# Side-chain replacements in a minibinder for 3-hydroxyacyl-CoA dehydrogenase

The target is a bacterial 3-hydroxyacyl-CoA dehydrogenase, C-terminal domain protein.

Target sequence: MATPEDVDRIFQDVFRSPAGPFRMMDQVGLDVVLDVEEHYAQVRDGIPEGPRMLLREYLARGDFGVKSGRGFYADYDGVP

Starting binder: DEEDIKKLEELQDEDNEEFDRLLKKVKKEKKKGSSKAAKKKALRKVLKKAPKRMKKAGNLPADLKSKFKLQIYLNILRVAVALQ

The predicted pose of the binder on its target:
Amino acid sequence: MATPEDVDRIFQDVFRSPAGPFRMMDQVGLDVVLDVEEHYAQVRDGIPEGPRMLLREYLARGDFGVKSGRGFYADYDGVP
Amino acid sequence: DEEDIKKLEELQDEDNEEFDRLLKKVKKEKKKGSSKAAKKKALRKVLKKAPKRMKKAGNLPADLKSKFKLQIYLNILRVAVALQ
Repeated sequence: MATPEDVDRIFQDVFRSPAGPFRMMDQVGLDVVLDVEEHYAQVRDGIPEGPRMLLREYLARGDFGVKSGRGFYADYDGVP
Repeated sequence: DEEDIKKLEELQDEDNEEFDRLLKKVKKEKKKGSSKAAKKKALRKVLKKAPKRMKKAGNLPADLKSKFKLQIYLNILRVAVALQ
């Protein structure tokens, strides 16, 4: 997988955005992101399984994003 | 409001079609065994299209805009995983 840091860096170079997609998904919460992706997979054909498998791995470790202090990134200062 | 929802659905359909084509192209580059630099260049081309899509959603209400942004993030996640 391209690392979250690499993707966010390229995204920020292209956008004038303070946060990239992976930072934003950590803010939303990886449990919410998974719920949304599972819904798409339920109602549409052809949704790749890789993202759901990855998100489930993060959630199984307790990595929920900013609210848990760790998600795709691990540099958050504690739980909000 | 009904017009805003219809516009959101149109933008979502367009974005999904574009990312599906790009995802297929990314899978071909992975099979070629492309260098890390070539994969990064391909990723940059994919990401350049997102600003145009977000700009088209700029007039949508904030809750609908947030839904569209999340879809774009999910499509980016799908591409990032495929580059693995």

All structures and effects on binding described here are a prediction model's estimates, and none has been measured.

## Arg78Trp + Ala80Ser

Q: In the binder's third helix, Arg78 forms a salt bridge with target Glu37 and lies against Ile47, Pro48 and Pro51, while Ala80 only grazes the target. What does Arg78Trp + Ala80Ser do?

A: Predicted affinity is lower, so the starting design remains the template for the next step. Trp78 hydrogen-bonds to Glu37 but loses Pro48, and Ser80 adds no contact. Giving up the charge pair is a plausible cost, though the replacements are not tested separately.

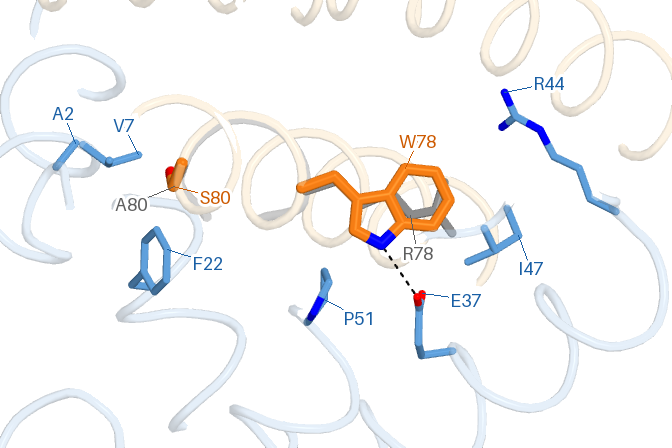
Arg78Trp + Ala80Ser near target Phe22, Glu37, Ile47 and Pro51, with old side chains gray, new ones orange and target residues blue. These views use one predicted model apiece and draw its polar contacts as dashes; the text follows the consensus of the predictions, so the two can differ.

## Tyr73Phe + Leu74Ala + Arg78Ala

Q: Binder Tyr73 rests on target Pro21, Met24 and Met25, Leu74 on Val33, Val36, Glu37 and Tyr40, and Arg78 pairs with Glu37. How does Tyr73Phe + Leu74Ala + Arg78Ala fare?

A: The calculation disfavors it. Phe73 keeps the tyrosine's contacts, but Ala74 hardly reaches the target and Ala78 has no salt bridge. The two shortened side chains probably account for the loss.

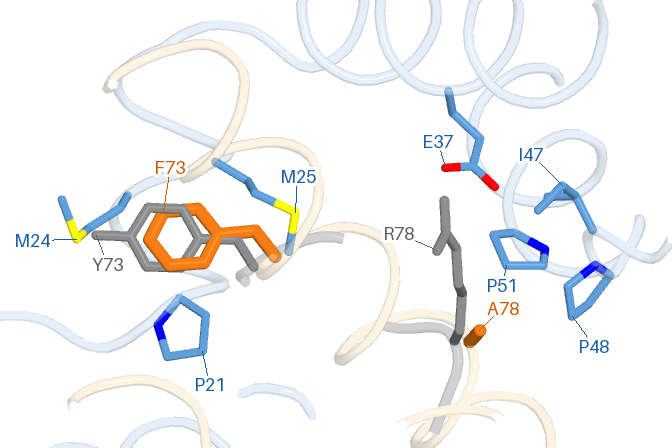
Arg78Ala and Tyr73Phe with target Pro21, Met24, Met25, Glu37 and Pro51.

## Ala50Val + Gln71Asn + Ala80Tyr

Q: Ala50, in the binder's second helix, has no steady target contact. Gln71 brushes target Tyr40, and Ala80 brushes Met1, Ala2, Val7 and Phe22. What follows from Ala50Val + Gln71Asn + Ala80Tyr?

A: Computed binding goes up, and this becomes the template. Val50 reaches target Phe15, Tyr80 settles against Thr3, Pro4 and Phe22, and Asn71 stays marginal. The larger side chains likely cover nonpolar surface that alanine leaves open, but no single replacement can be credited.

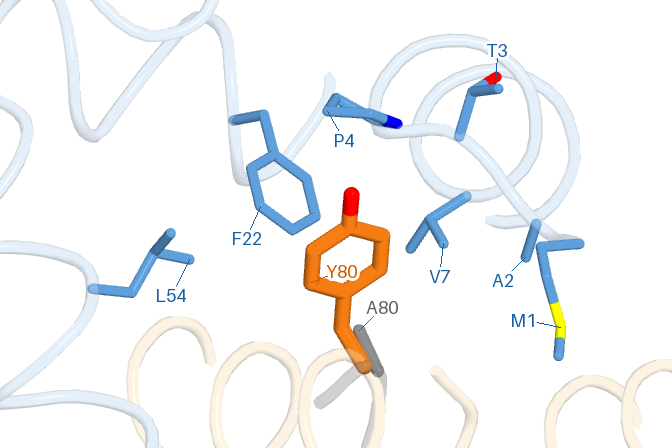
Ala80Tyr with target Thr3, Pro4, Phe22 and Leu54.

## Leu43Val + Val50Asp

Q: In the second helix, binder Leu43 touches target Val7, and Val50 touches Phe15. Where does Leu43Val + Val50Asp rank?

A: It ranks lower than the template. Val43 no longer holds a target contact, and Asp50 sets a negative charge against the Phe15 ring. Either the lost packing or the cost of shielding a carboxylate from water could be responsible.

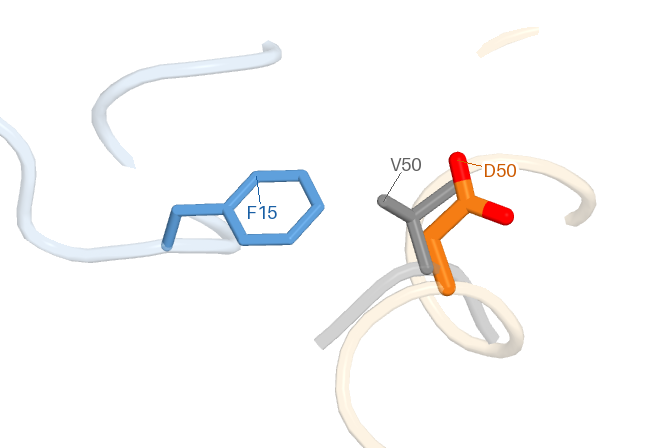
Val50Asp beside target Phe15.

## Lys36Glu

Q: Binder Lys36, in the second helix, barely reaches target Met1. Does reversing its charge with Lys36Glu matter?

A: Predicted affinity stays about level, and the template is kept. Glu36 contacts Met1 and hydrogen-bonds to the backbone of target Met1 and Ala2. Such bonds on an exposed chain end may only replace those made with water.

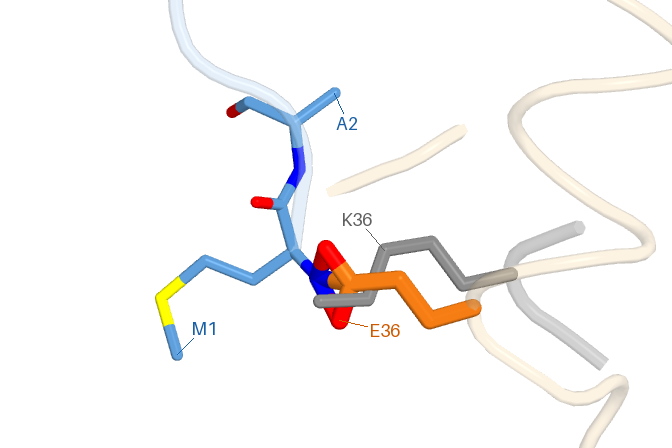
Lys36Glu beside target Met1 and Ala2.

## Lys36Val + Lys40Leu

Q: One turn from Lys36 and its faint contact with target Met1, binder Lys40 touches target Ala2 and forms a salt bridge with Asp6. What happens with Lys36Val + Lys40Leu?

A: The design is predicted to bind much more tightly and becomes the template. Val36 lies against target Met1 and Ala2, Leu40 meets Ile10, and binder Leu47 gains Val14. Extending the helix's hydrophobic face appears to outweigh the lost salt bridge, although each replacement's share is unknown.

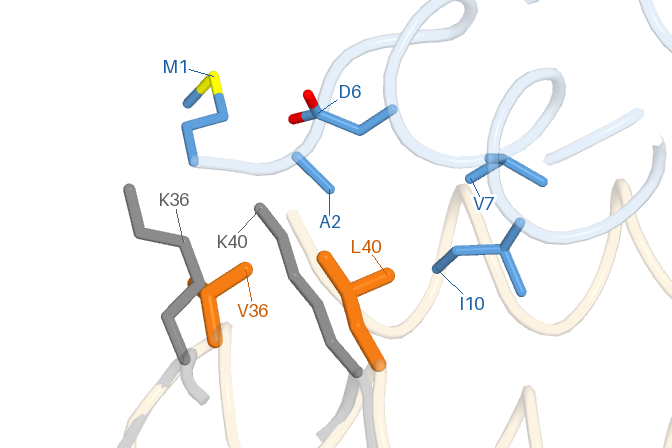
Lys40Leu and Lys36Val with target Met1, Ala2, Asp6, Val7 and Ile10.

## Leu70Ile

Q: Leu70, in the binder's third helix, leans on target Val36. What is the effect of Leu70Ile?

A: The ranking hardly moves, so leucine stays. Ile70 keeps the same contact, suggesting that either branching pattern can cover this small nonpolar spot.

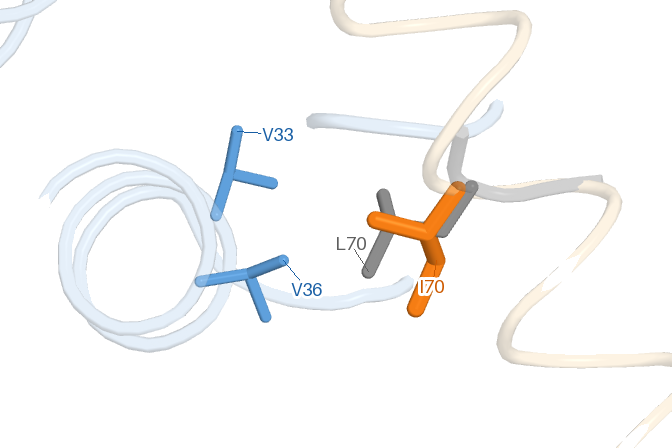
Leu70Ile near target Val33 and Val36.

## Gln12Trp + Leu43Val + Met54Leu

Q: Gln12, in the binder's first helix, skims target Tyr40, while Leu43 touches Val7 and Met54 touches Phe15. How is Gln12Trp + Leu43Val + Met54Leu judged?

A: Computed binding goes down. Trp12 remains peripheral and Leu54 keeps Phe15, but Val43 again loses Val7. Both designs carrying Leu43Val rank lower, which suggests valine is too short here, though it is never tested alone.

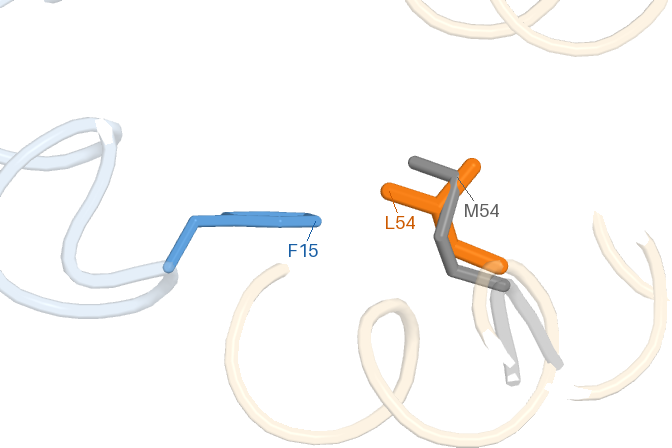
Met54Leu beside target Phe15.

## Leu43Tyr

Q: What if binder Leu43, against target Val7, is enlarged by Leu43Tyr?

A: Predicted affinity is essentially unchanged, and the template keeps leucine. Tyr43 contacts target Val7 and Ile10 and hydrogen-bonds to the Val7 backbone, while binder Leu23 loses target Pro48. The site seems to have room for a ring, but the added contacts bring no net gain.

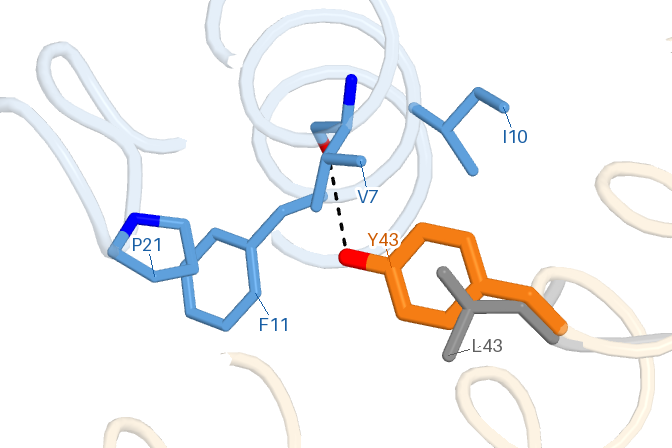
Leu43Tyr with target Val7, Ile10, Phe11 and Pro21.

## Pro51His

Q: Binder Pro51 sits within the second helix, against target Val14 and Phe15. What comes of Pro51His?

A: The calculation favors it, making it the new template. His51 keeps both contacts and adds a hydrogen bond to the Val14 backbone, which proline cannot donate. Elsewhere, binder Leu83 gains target Ala2. The new bond may explain the gain, and removing a proline may also steady the helix.

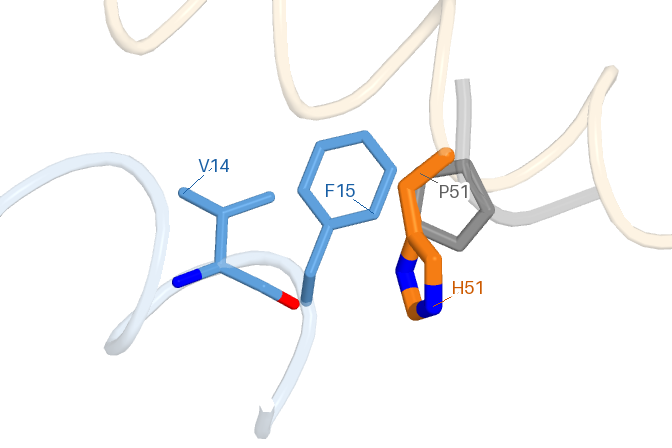
Pro51His with target Val14 and Phe15.

## Arg78His + Gln84Tyr

Q: Binder Arg78 pairs with target Glu37 and lies on Ile47, Pro48 and Pro51, close to the like charge of target Arg44. The binder's terminal Gln84 touches Met1 and hydrogen-bonds to the Ala2 backbone. How does Arg78His + Gln84Tyr compare?

A: It is predicted to bind far more weakly. His78 offers Glu37 a hydrogen bond in place of the salt bridge and loses Ile47, while binder Leu74 loses Glu37. Tyr84 keeps Met1 but drops the backbone bond. All three designs lacking Arg78 rank lower, pointing to its length and charge, though each carries other replacements.

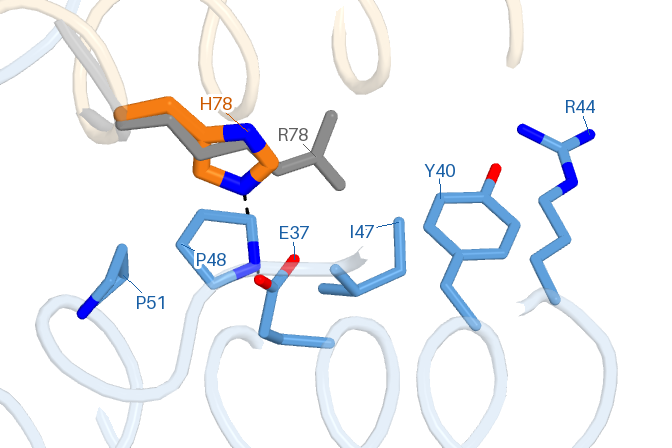
Arg78His with target Glu37, Arg44, Ile47, Pro48 and Pro51.

## Gln84Asn

Q: Binder Gln84 meets target Met1 and Ala2. What does shortening it with Gln84Asn do?

A: Computed binding holds about steady, and glutamine stays. Asn84 keeps the Ala2 backbone bond but leaves Met1, and binder Leu83 loses Ala2. Those packing contacts appear to contribute little.

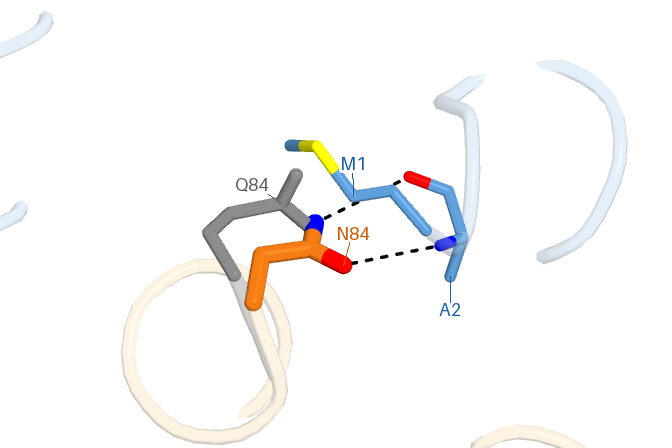
Gln84Asn with target Met1 and Ala2.

## Glu2Lys

Q: Glu2, at the start of the binder's first helix, has no steady target contact. How does Glu2Lys rank?

A: It ranks alongside the template and is not adopted. Lys2 also stays clear of the target, probably too far away for its charge to matter.

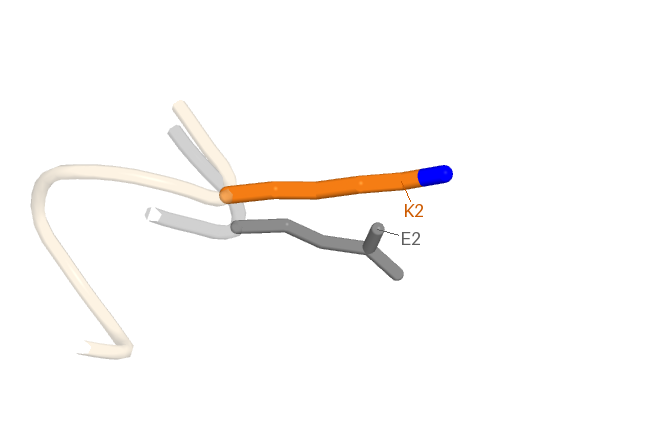
Glu2Lys, with no target residue close enough to draw.

## Glu3Lys + Gln84Asn

Q: Binder Glu3 is off the interface, while Gln84 contacts target Met1 and Ala2. What results from Glu3Lys + Gln84Asn?

A: The calculation shows no clear preference, so the template stands. Lys3 makes no contact, and Asn84 this time keeps both Met1 and the Ala2 bond. Either amide seems able to serve at this end.

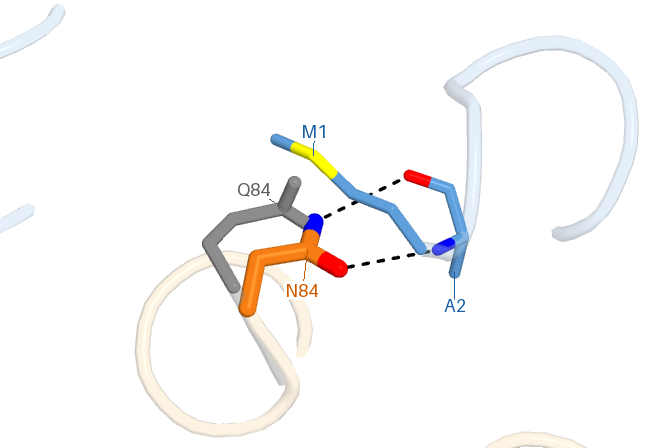
Gln84Asn beside target Met1 and Ala2.

## Arg44Ala

Q: The binder's own Arg44, in the second helix, lies on target Ile10 and forms a salt bridge with Asp13. What does Arg44Ala change?

A: Predicted affinity is about the same, and arginine is retained. Ala44 loses the salt bridge and only grazes target Ile10 and Val14. The contacts do not explain this tolerance, though water may already weaken the charge pair.

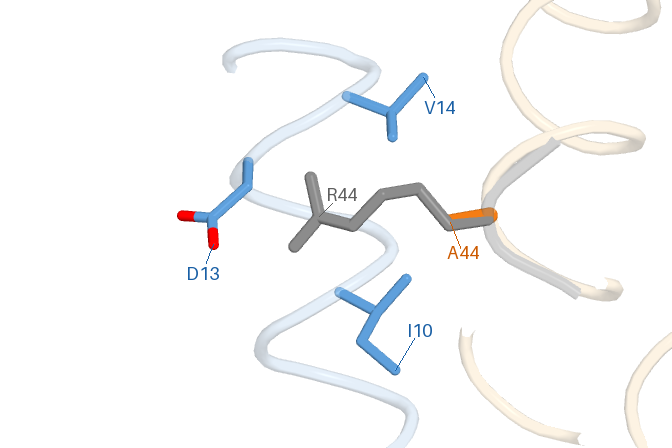
Arg44Ala with target Ile10, Asp13 and Val14.

## Val26Ile

Q: Val26, in the binder's first helix, makes no lasting target contact. Does Val26Ile shift the prediction?

A: Computed binding barely changes, so valine stays. Ile26 also misses the target, and its extra carbon presumably has no bearing on the interface.

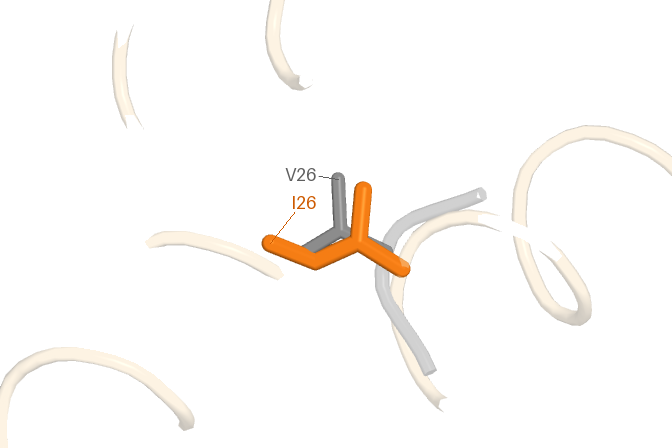
Val26Ile, with no target residue within drawing range.

## Lys25Asp + Lys69Leu

Q: Neither binder Lys25, in the first helix, nor Lys69, in the third, steadily touches the target. How does Lys25Asp + Lys69Leu do?

A: It ranks level with the template and is set aside. Neither new residue makes contact. Swapping lysine for leucine likely offers little unless there is target surface to cover.

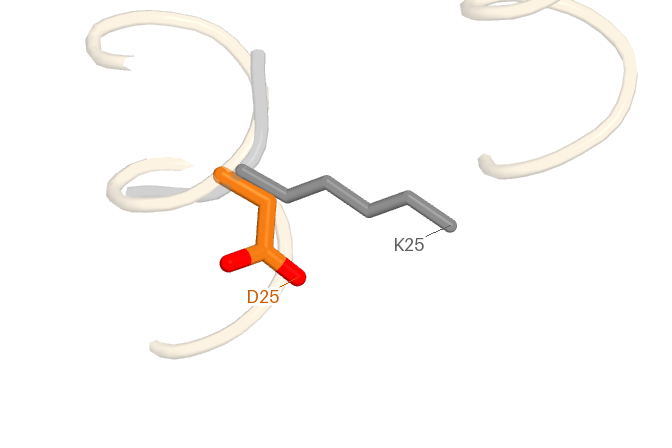
Lys25Asp, with no target residue near enough to show.

## Lys69Leu + Leu83Ile

Q: Binder Lys69 is clear of the target, and Leu83, late in the third helix, touches target Ala2. What about Lys69Leu + Leu83Ile?

A: Predicted affinity is little changed, and the template stays. Leu69 makes no contact and Ile83 only brushes Ala2, which binder Leu40 and Tyr80 now touch, perhaps in compensation.

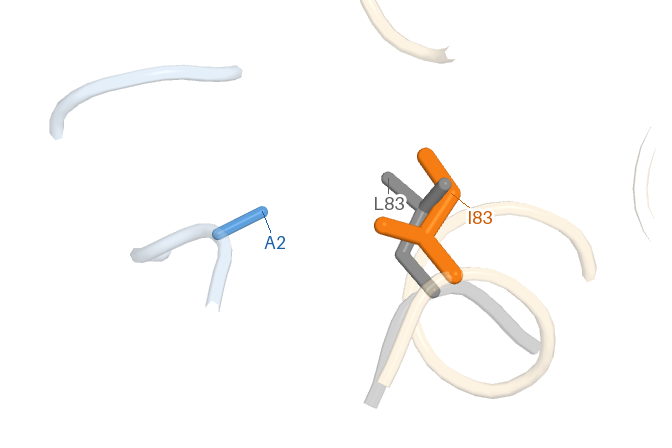
Leu83Ile beside target Ala2.

## The best design

The best design is the template reached with Pro51His, carrying Lys36Val + Lys40Leu + Ala50Val + Pro51His + Gln71Asn + Ala80Tyr. It ranks far higher than the start, and its interface is predicted with confidence.

Final binder: DEEDIKKLEELQDEDNEEFDRLLKKVKKEKKKGSSVAAKLKALRKVLKKVHKRMKKAGNLPADLKSKFKLNIYLNILRVYVALQ

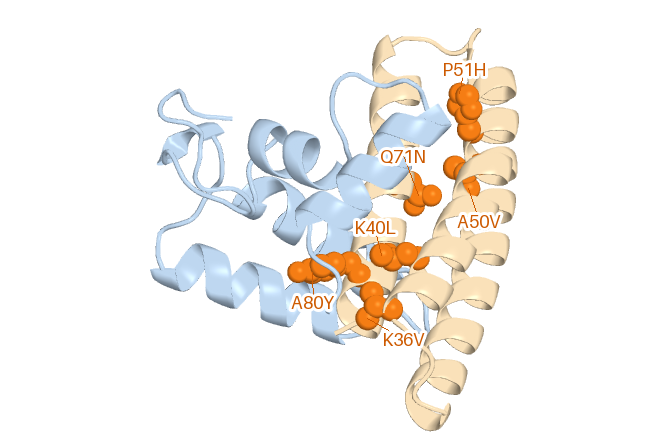
The whole final complex, with the target pale blue, the binder pale orange and side chains that differ from the start as orange spheres.

## What this target wants

The predictions favor a largely hydrophobic face built from two binder helices. On the second helix, that means Val36 and Leu40 over target Met1, Ala2 and Ile10, leucine or tyrosine at 43 against Val7, and Leu47, Val50 and Met54 around target Phe15. Histidine at 51 adds a hydrogen bond to the target's Val14 backbone.

On the third helix, the preferred designs have leucine or isoleucine at 70, aromatic residues at 73 and 80, and leucine at 74. Binder Ile76, Leu77 and Val81, which are never varied, cover target Phe11, Pro21, Phe22, Pro51 and their neighbors. Arg78 appears worth keeping for its pairing with target Glu37, and either glutamine or asparagine suits position 84.

The calculation disfavors designs that replace Arg78, shorten Leu43 or Leu74, or put aspartate at 50, although all of that evidence comes from combined replacements. The salt bridges to target Asp6 and Asp13 appear dispensable, and the replacements away from the interface bring no predicted gain.